Interviewer: The target is EspC, a type VII excreted virulence factor from Streptomyces, possibly just one domain of it: MDMSSREIRMPLGEIVAVLQDLNEFVVSLDRLGSRQAAGTADEHTVVKFIADWDVARRLARARHVISVALDAQLSEEDNAEIDALCDQGHFYGTDGATSPSTDQSG

The starting binder is a nanobody: QVQLVESGGGLVQPGGSLRLSCAASGFRLVRYDNYWVRQAPGKGPEWLSHMKAYSGTTKYTDSVKGRFTISRDNAKNTLYLQMNSLKPDDTAVYYCVAAVPYDFDIAYWGQGTQVTVSS

Here is the predicted structure of the unmutated complex.
């Protein structure tokens, strides 16, 4: 499948809802990072943020919204190809996996 | 249209084996947490096993651990439950479930397949 020539339509309301969640997480994580650098947060603060802001569920919902659009507009073969690409991620906590930041100089 | 269809149920003798299949259409199983759930007559649902989206990490309840194996064939978009050393207590309707991780309000359910373990 040629990813660069394919377009997927999504209702604007769904896109904005996902963007709002992503923005909240990015801004909050930036602020948590600043607090850690200043010594006013530790590793447990990030875990509490993930729990209290319901981050895992909200990210899973965002992925579902995208998946529904893909299911409706792409063939089963194309969707299987996308799944194979997603399975190549650097997942935390798997044997032999390294963080993406470990692969960078600096 | 989204659908989960279980198959492979039936009558089997104690000590026997059975493999259940759950074919998904209209969505990709790998994108969801996949579960096998059973409901015996007069009992509440029992969540037997799950396989996590993408990673494929599995977990089993104690009553089936070591006897049942969950697996997924992504190319066929199908979930399986291999059931070995079956007992009369395993008699139930078995359901396939695909749920958004952390959010069971968004889940797809099959109609179930009957498994009867009896001599």
């Amino acid at each position: 499948m040629d990813m660069s020539s394919r377009e997927i339509r999504m209702p604007l309301g769904e896109i904005v809802a996902v963007l709002q969640d992503l923005n909240e997480f990015v801004v909050s994580l930036d602020r948590l990072g600043s607090r850690q650098a200043a010594g006013t947060a530790d590793e447990h603060t990030v875990v509490k943020f993930i729990a209290d802001w319901d981050v895992a569920r909200r990210l899973a919902r965002a992925r579902h919204v995208i998946s529904v659009a893909l299911d409706a507009q792409l063939s089963e073969e194309d969707n299987a190809e996308i799944d194979a690409l997603c399975d190549q991620g650097h997942f935390y906590g798997t044997d032999g996996a390294t963080s993406p930041s470990t692969d960078q100089s600096g | 249209q989204v659908q989960l269809v279980e198959s492979g149920g039936g009558l089997v003798q104690p000590g026997g084996s059975l493999r259940l299949s759950c074919a998904a259409s209209g969505f990709r199983l790998v994108r969801y947490d996949n579960y096998w759930v059973r409901q015996a007559p007069g009992k509440g649902p029992e969540w037997l096993s799950h396989m996590k989206a993408y990673s494929g990490t599995t977990k089993y309840t104690d009553s089936v651990k070591g006897r049942f194996t969950i697996s997924r064939d992504n190319a066929k978009n199908t979930l399986y439950l291999q059931m070995n050393s079956l007992k009369p207590d395993d008699t139930a309707v078995y359901y396939c479930v695909a749920a958004v991780p952390y959010d069971f309000d968004i889940a797809y359910w099959g109609q179930g397949t009957q498994v009867t373990v009896s001599s």

How does it sit?

Designer: Every structure and change in binding here is a computer prediction, with no laboratory measurement behind it. Numbering runs sequentially along each chain. The nanobody lies against a helical face, with CDR1 arginines reaching the target's acidic D71, E76 and D83. CDR2 touches target R63, D83 and C86, while CDR3 covers the more basic stretch from A56 to H64.

Interviewer: The first trial combines R31S in CDR1 with T57R in CDR2. What do the original residues do?

Designer: Binder R31 forms salt bridges with target D71 and D83 and hydrogen bonds to N79, while T57 has no stable contact. The pair is predicted to diminish binding sharply, leaving no reliable pose. Losing those bridges without compensation may be the cause.

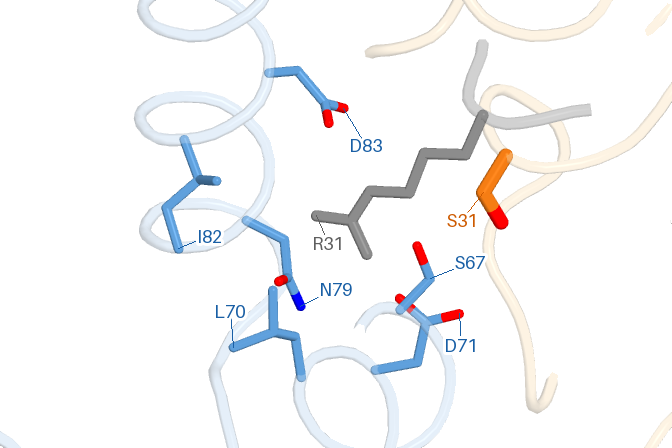
R31S near target D71, N79 and D83, with the old side chain gray, the new one orange and target residues blue. Each close-up shows one of several predicted models, with close polar atoms joined by dashes; only those that persist from model to model count as bonds in the text.

Interviewer: What about T57R with Y54R, both in CDR2?

Designer: Binder Y54 rests against target R63, D83 and C86, hydrogen bonding to D83. These changes are predicted to diminish binding. The new R54 bridges to target D83 and D87 but sits near the positive R63, which may offset the attraction. Binder R57 only grazes target D103.

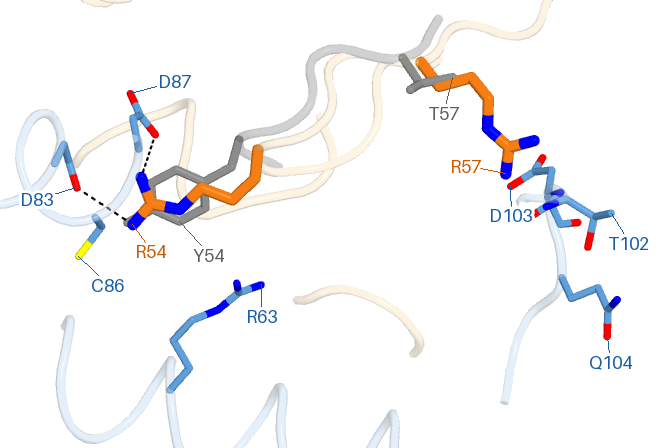
Y54R and T57R with target R63, D83, D87 and D103.

Interviewer: And R31S together with Y54R?

Designer: That replaces two of the binder's partners for target D83. The combination is predicted to boost binding and becomes the baseline. The pose shifts: binder S31 hydrogen bonds to target S67 and D71 and, through its backbone, H64. Binder R54 bridges to target D83 and bonds to S67, while binder R28 gains a bridge to D71. Perhaps serine makes room for R54 to take over at D83, though neither change is tested alone.

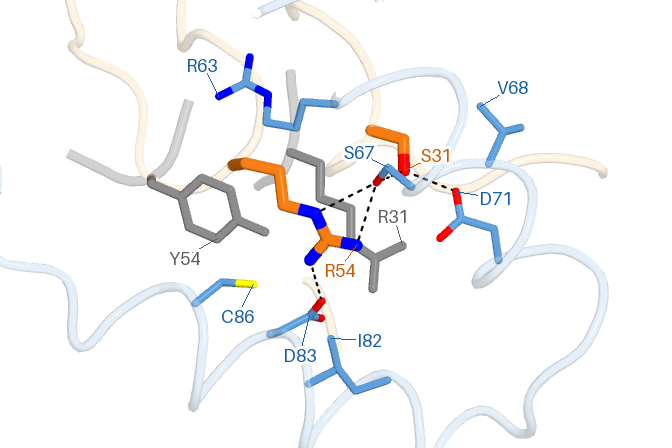
R31S and Y54R among target R63, S67, D71 and D83.

Interviewer: Suppose both become lysine, S31K and R54K?

Designer: Both baseline residues hydrogen bond to target S67, and R54 holds D83. Predicted binding is greatly diminished, with no convincing placement. Lysine may crowd position 31, and at 54 it keeps the charge but lacks arginine's broad hydrogen-bonding head.

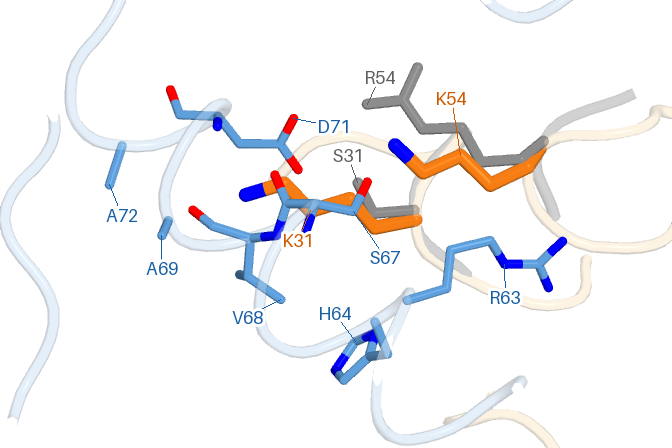
S31K and R54K laid onto the baseline pose, near target H64, S67 and D71.

Interviewer: How about A53W in CDR2 and Y102I in CDR3?

Designer: Binder A53 bonds through its backbone to target R63, and Y102 lies against A56, R57 and A60. The prediction is a steep drop in binding, with no dependable pose. Tryptophan may not fit so close to the helix, or isoleucine may cover less surface than the ring.

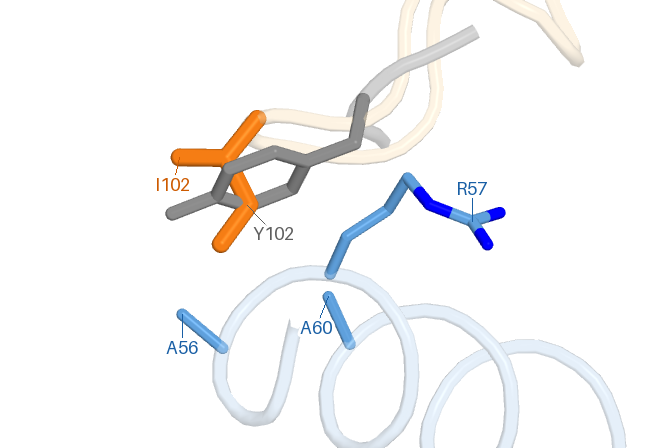
Y102I beside target A56, R57 and A60.

Interviewer: What happens with S55L in CDR2 and Y102H?

Designer: Besides that tyrosine, this replaces a serine that hydrogen bonds to target D87 and touches F91. Binding is predicted to diminish. Binder L55 keeps only target F91, and H102 only target R57, so a lost hydrogen bond and reduced packing could both contribute.

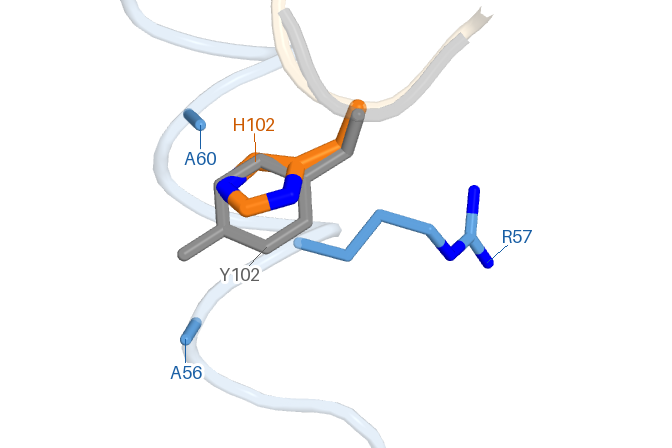
Y102H with target A56, R57 and A60.

Interviewer: Then V30I and Y32L, in CDR1?

Designer: Binder V30 just brushes target D83, and Y32 leans on H64. This is predicted to diminish binding severely, and no clear pose emerges. Leucine may be a poor substitute for a ring against histidine, although V30I could share the blame.

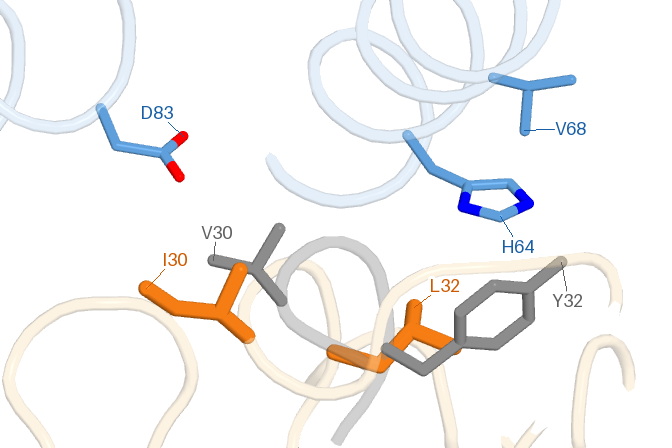
Y32L and V30I near target H64, V68 and D83.

Interviewer: What of V100Y and P101L, in CDR3?

Designer: Both original residues nestle against target H64. Binding falls heavily in the prediction, and the placement becomes uncertain. Larger side chains may not fit, and removing proline could loosen the loop.

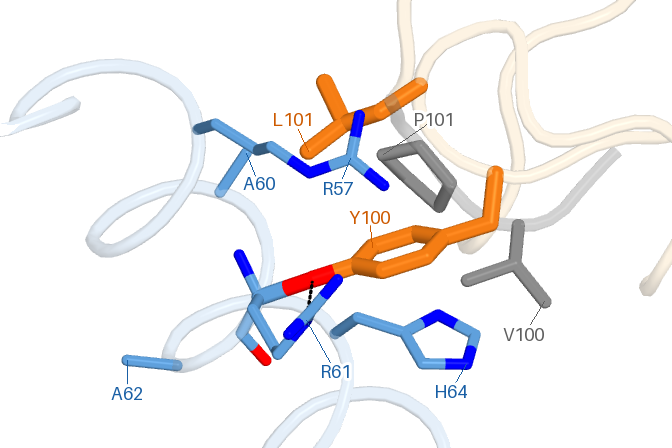
V100Y and P101L facing target A60, R61 and H64.

Interviewer: And S31F with R54S?

Designer: These replace the binder's hydrogen bonds to target S67 and D71 and a bridge to D83. They are predicted to diminish binding greatly, without a trustworthy pose. Phenylalanine cannot make serine's side-chain bonds, and serine at 54 is uncharged and probably too short to reach.

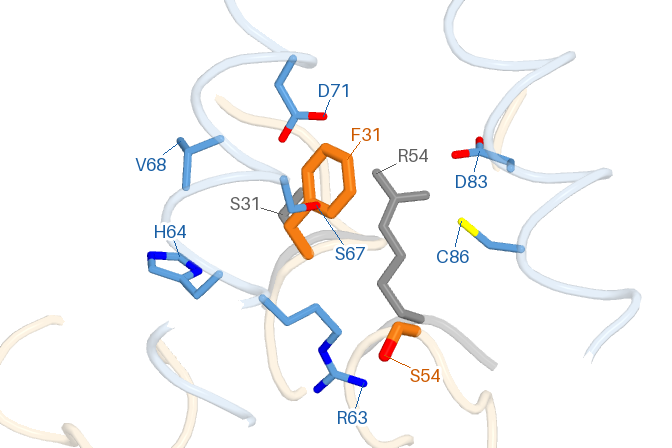
S31F and R54S laid onto the baseline pose, near target S67, D71 and D83.

Interviewer: How does R54Q fare alongside Y102F?

Designer: Binder R54 pairs with target D83, and Y102 covers A56, R57 and A60. A large loss of binding is predicted, with no settled pose. Phenylalanine keeps the ring, so glutamine's missing charge is the more obvious suspect, but the hydroxyl may matter too.

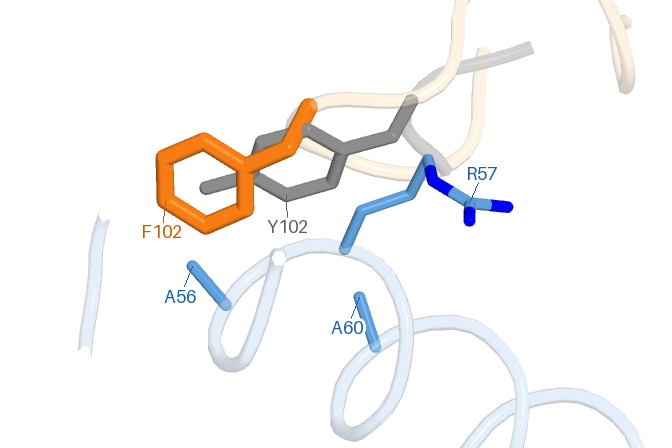
Y102F against target A56, R57 and A60.

Interviewer: And R54H with Y102Q, at the same positions?

Designer: The same bridge and packing are at stake. Predicted binding is much diminished, and the complex is unresolved. Histidine is shorter than arginine and mostly neutral, while glutamine offers no ring, so both sites may suffer.

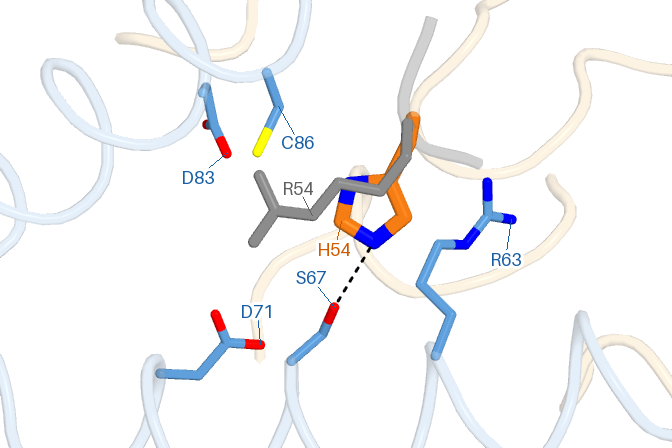
R54H near target R63, S67 and D83.

Interviewer: What about S31Y and P101E?

Designer: Both binder residues touch target H64, and S31 also bonds to S67 and D71. The pair is predicted to diminish binding drastically, leaving no credible pose. Tyrosine may be too bulky for serine's place, and glutamate puts a charge where proline packs.

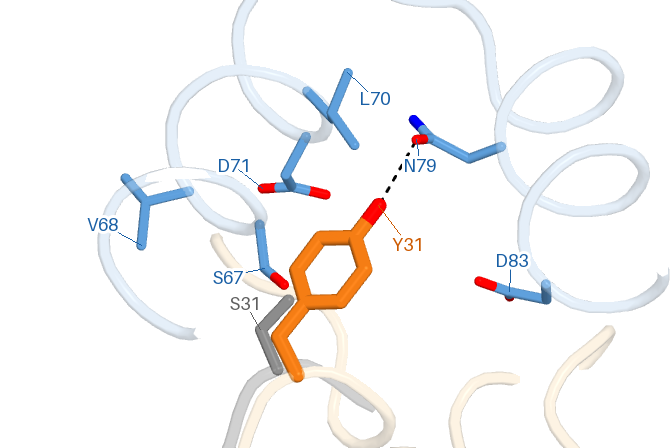
S31Y among target S67, D71, N79 and D83.

Interviewer: Take S31V and S55G.

Designer: These binder serines hydrogen bond to the target, S31 to S67 and D71, and S55 to D87. The prediction shows strongly diminished binding and no firm placement. Both replacements are fairly small, which suggests that the hydroxyls matter as well as size.

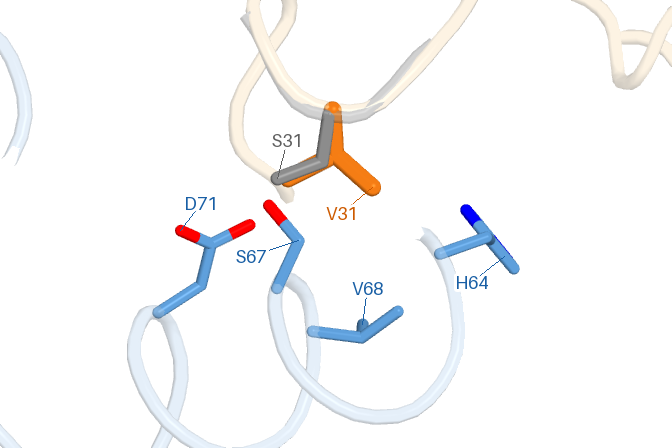
S31V laid onto the baseline pose, beside target H64, S67 and D71.

Interviewer: What if R28S, in CDR1, accompanies Y102F?

Designer: Binder R28 bridges to target D71 and D83 and touches N79, while Y102 lies at the other end of the interface. Binding is predicted to diminish by a wide margin, with no reliable pose. The lost bridges are a plausible reason, though Y102F never appears alone and cannot be cleared.

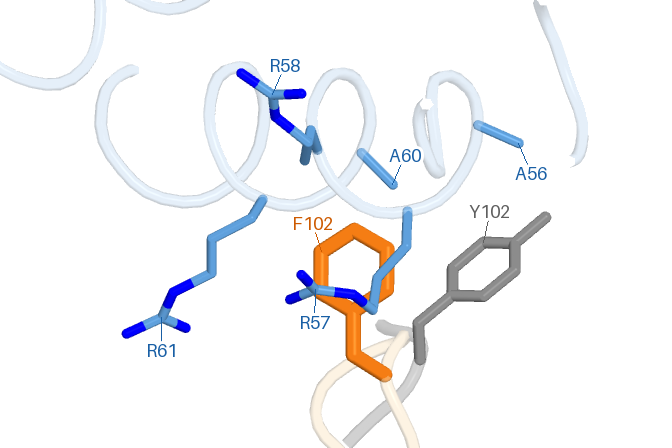
Y102F laid onto the baseline pose, with target A56, R57 and A60.

Interviewer: How about V30R and D103W, in CDR1 and CDR3?

Designer: Binder V30 hardly reaches target D83, and binder D103 has no lasting contact in this baseline. Together the changes are predicted to boost binding, so both carry forward. The pose shifts, and binder R30 bridges to target D71, E76 and D83. Binder W103 lies against target R57 and R61 and hydrogen bonds to the former's backbone. Arginine suits an acidic cluster and tryptophan packs well against arginines, so either could help. Binder D33 also gains a bridge to target R63, while S31 loses its bond to D71.

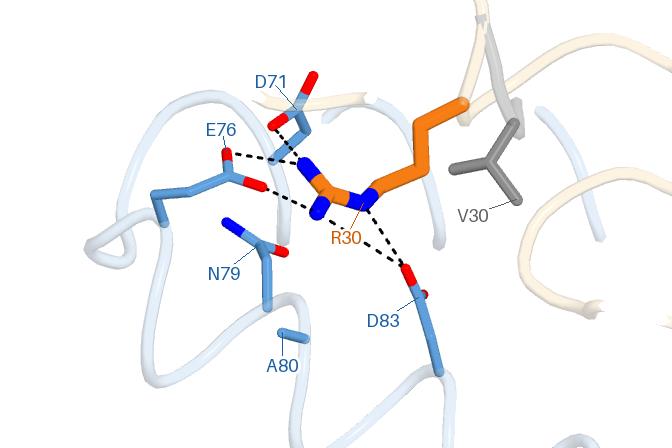
V30R facing target D71, E76, N79 and D83.

Interviewer: Then D33P in CDR1, with T57I?

Designer: Binder D33 holds that bridge to target R63, and T57 skims D87 and F91. The predicted effect is greatly diminished binding. Binder I57 packs against target F91, but P33 scarcely touches R63. Binder S55 loses its bond to target D87, and CDR3 loses some packing. The missing bridge, or proline reshaping the loop, probably outweighs the new contacts.

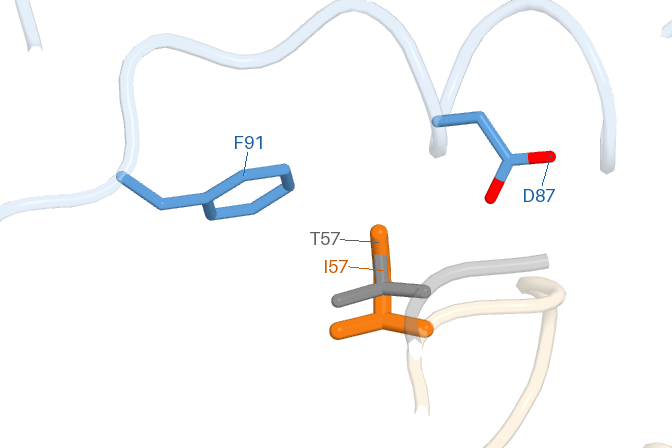
T57I beside target D87 and F91.

Interviewer: And K52E with T57R, both in CDR2?

Designer: Binder K52 has no consistent target contact, and T57 only skims D87 and F91. This pair is predicted to boost binding and joins the baseline. Binder R57 bridges to target D87, bonds to its backbone and rests on F91, while binder S55 trades its hydrogen bond to D87 for packing. Binder E52 makes no steady contact, so the contacts don't explain any part it plays. T57R also appears in two losing trials, so its value may depend on the shifted pose or on E52.

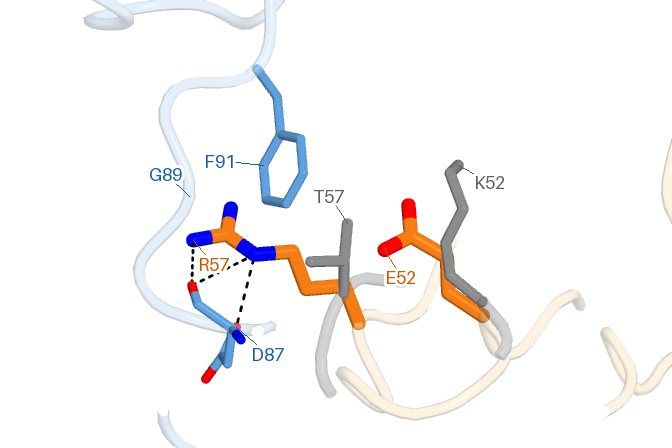
T57R and K52E near target D87, G89 and F91.

Interviewer: What about R28K and R54Y?

Designer: Binder R28 now bridges to target D71 and E76. Binder R54 bridges to D83, bonds to S67 and N79, and touches C86. The changes are predicted to diminish binding sharply, with no convincing pose. Tyrosine is the starting residue at 54, but the rearranged interface may depend on arginine there, and lysine at 28 may span two carboxylates less well.

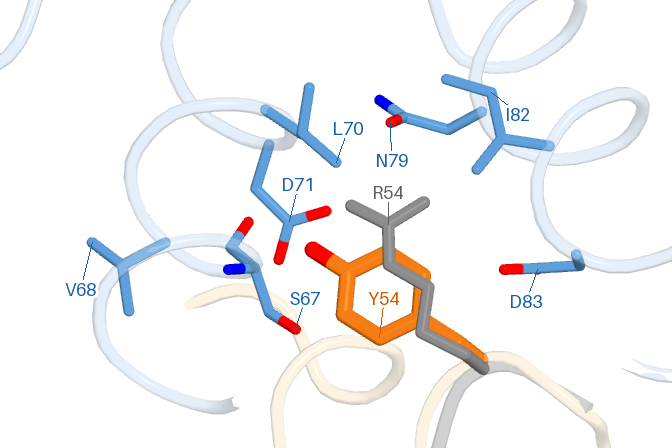
R54Y among target S67, D71, N79 and D83.

Interviewer: Which design comes out best overall?

Designer: The one carrying V30R, R31S, K52E, Y54R, T57R and D103W. It is predicted to boost binding greatly over the start, and its modelled interface is confident.

Its sequence is: QVQLVESGGGLVQPGGSLRLSCAASGFRLRSYDNYWVRQAPGKGPEWLSHMEARSGRTKYTDSVKGRFTISRDNAKNTLYLQMNSLKPDDTAVYYCVAAVPYWFDIAYWGQGTQVTVSS

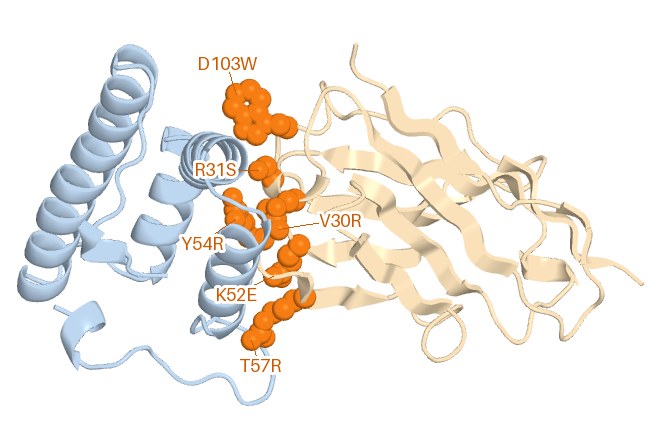
The final complex, with the target pale blue, the binder pale orange and side chains that differ from the start as orange spheres.

Interviewer: So what does this target want from a binder?

Designer: The predictions favor arginines along its acidic patch: binder R28 and R30 at target D71 and E76, R30 and R54 at D83, and R57 at D87. Near the middle, they favor a small hydroxyl at binder position 31 for target S67, an aromatic ring at 32 for H64, and aspartate at 33 for R63. At the basic end, they favor compact V100 and P101 in the binder against target A60 and H64, with binder Y102 and W103 lying on target A56, R57 and R61.

In this pose, they argue against bulky or nonpolar residues at binder positions 31 and 55, enlarging 53, proline at 33, and replacing the arginines at 28 and 54, even with lysine. Every trial changes two residues, so these preferences are inferred from pairs, and a change that loses in one setting can be part of a predicted gain in another.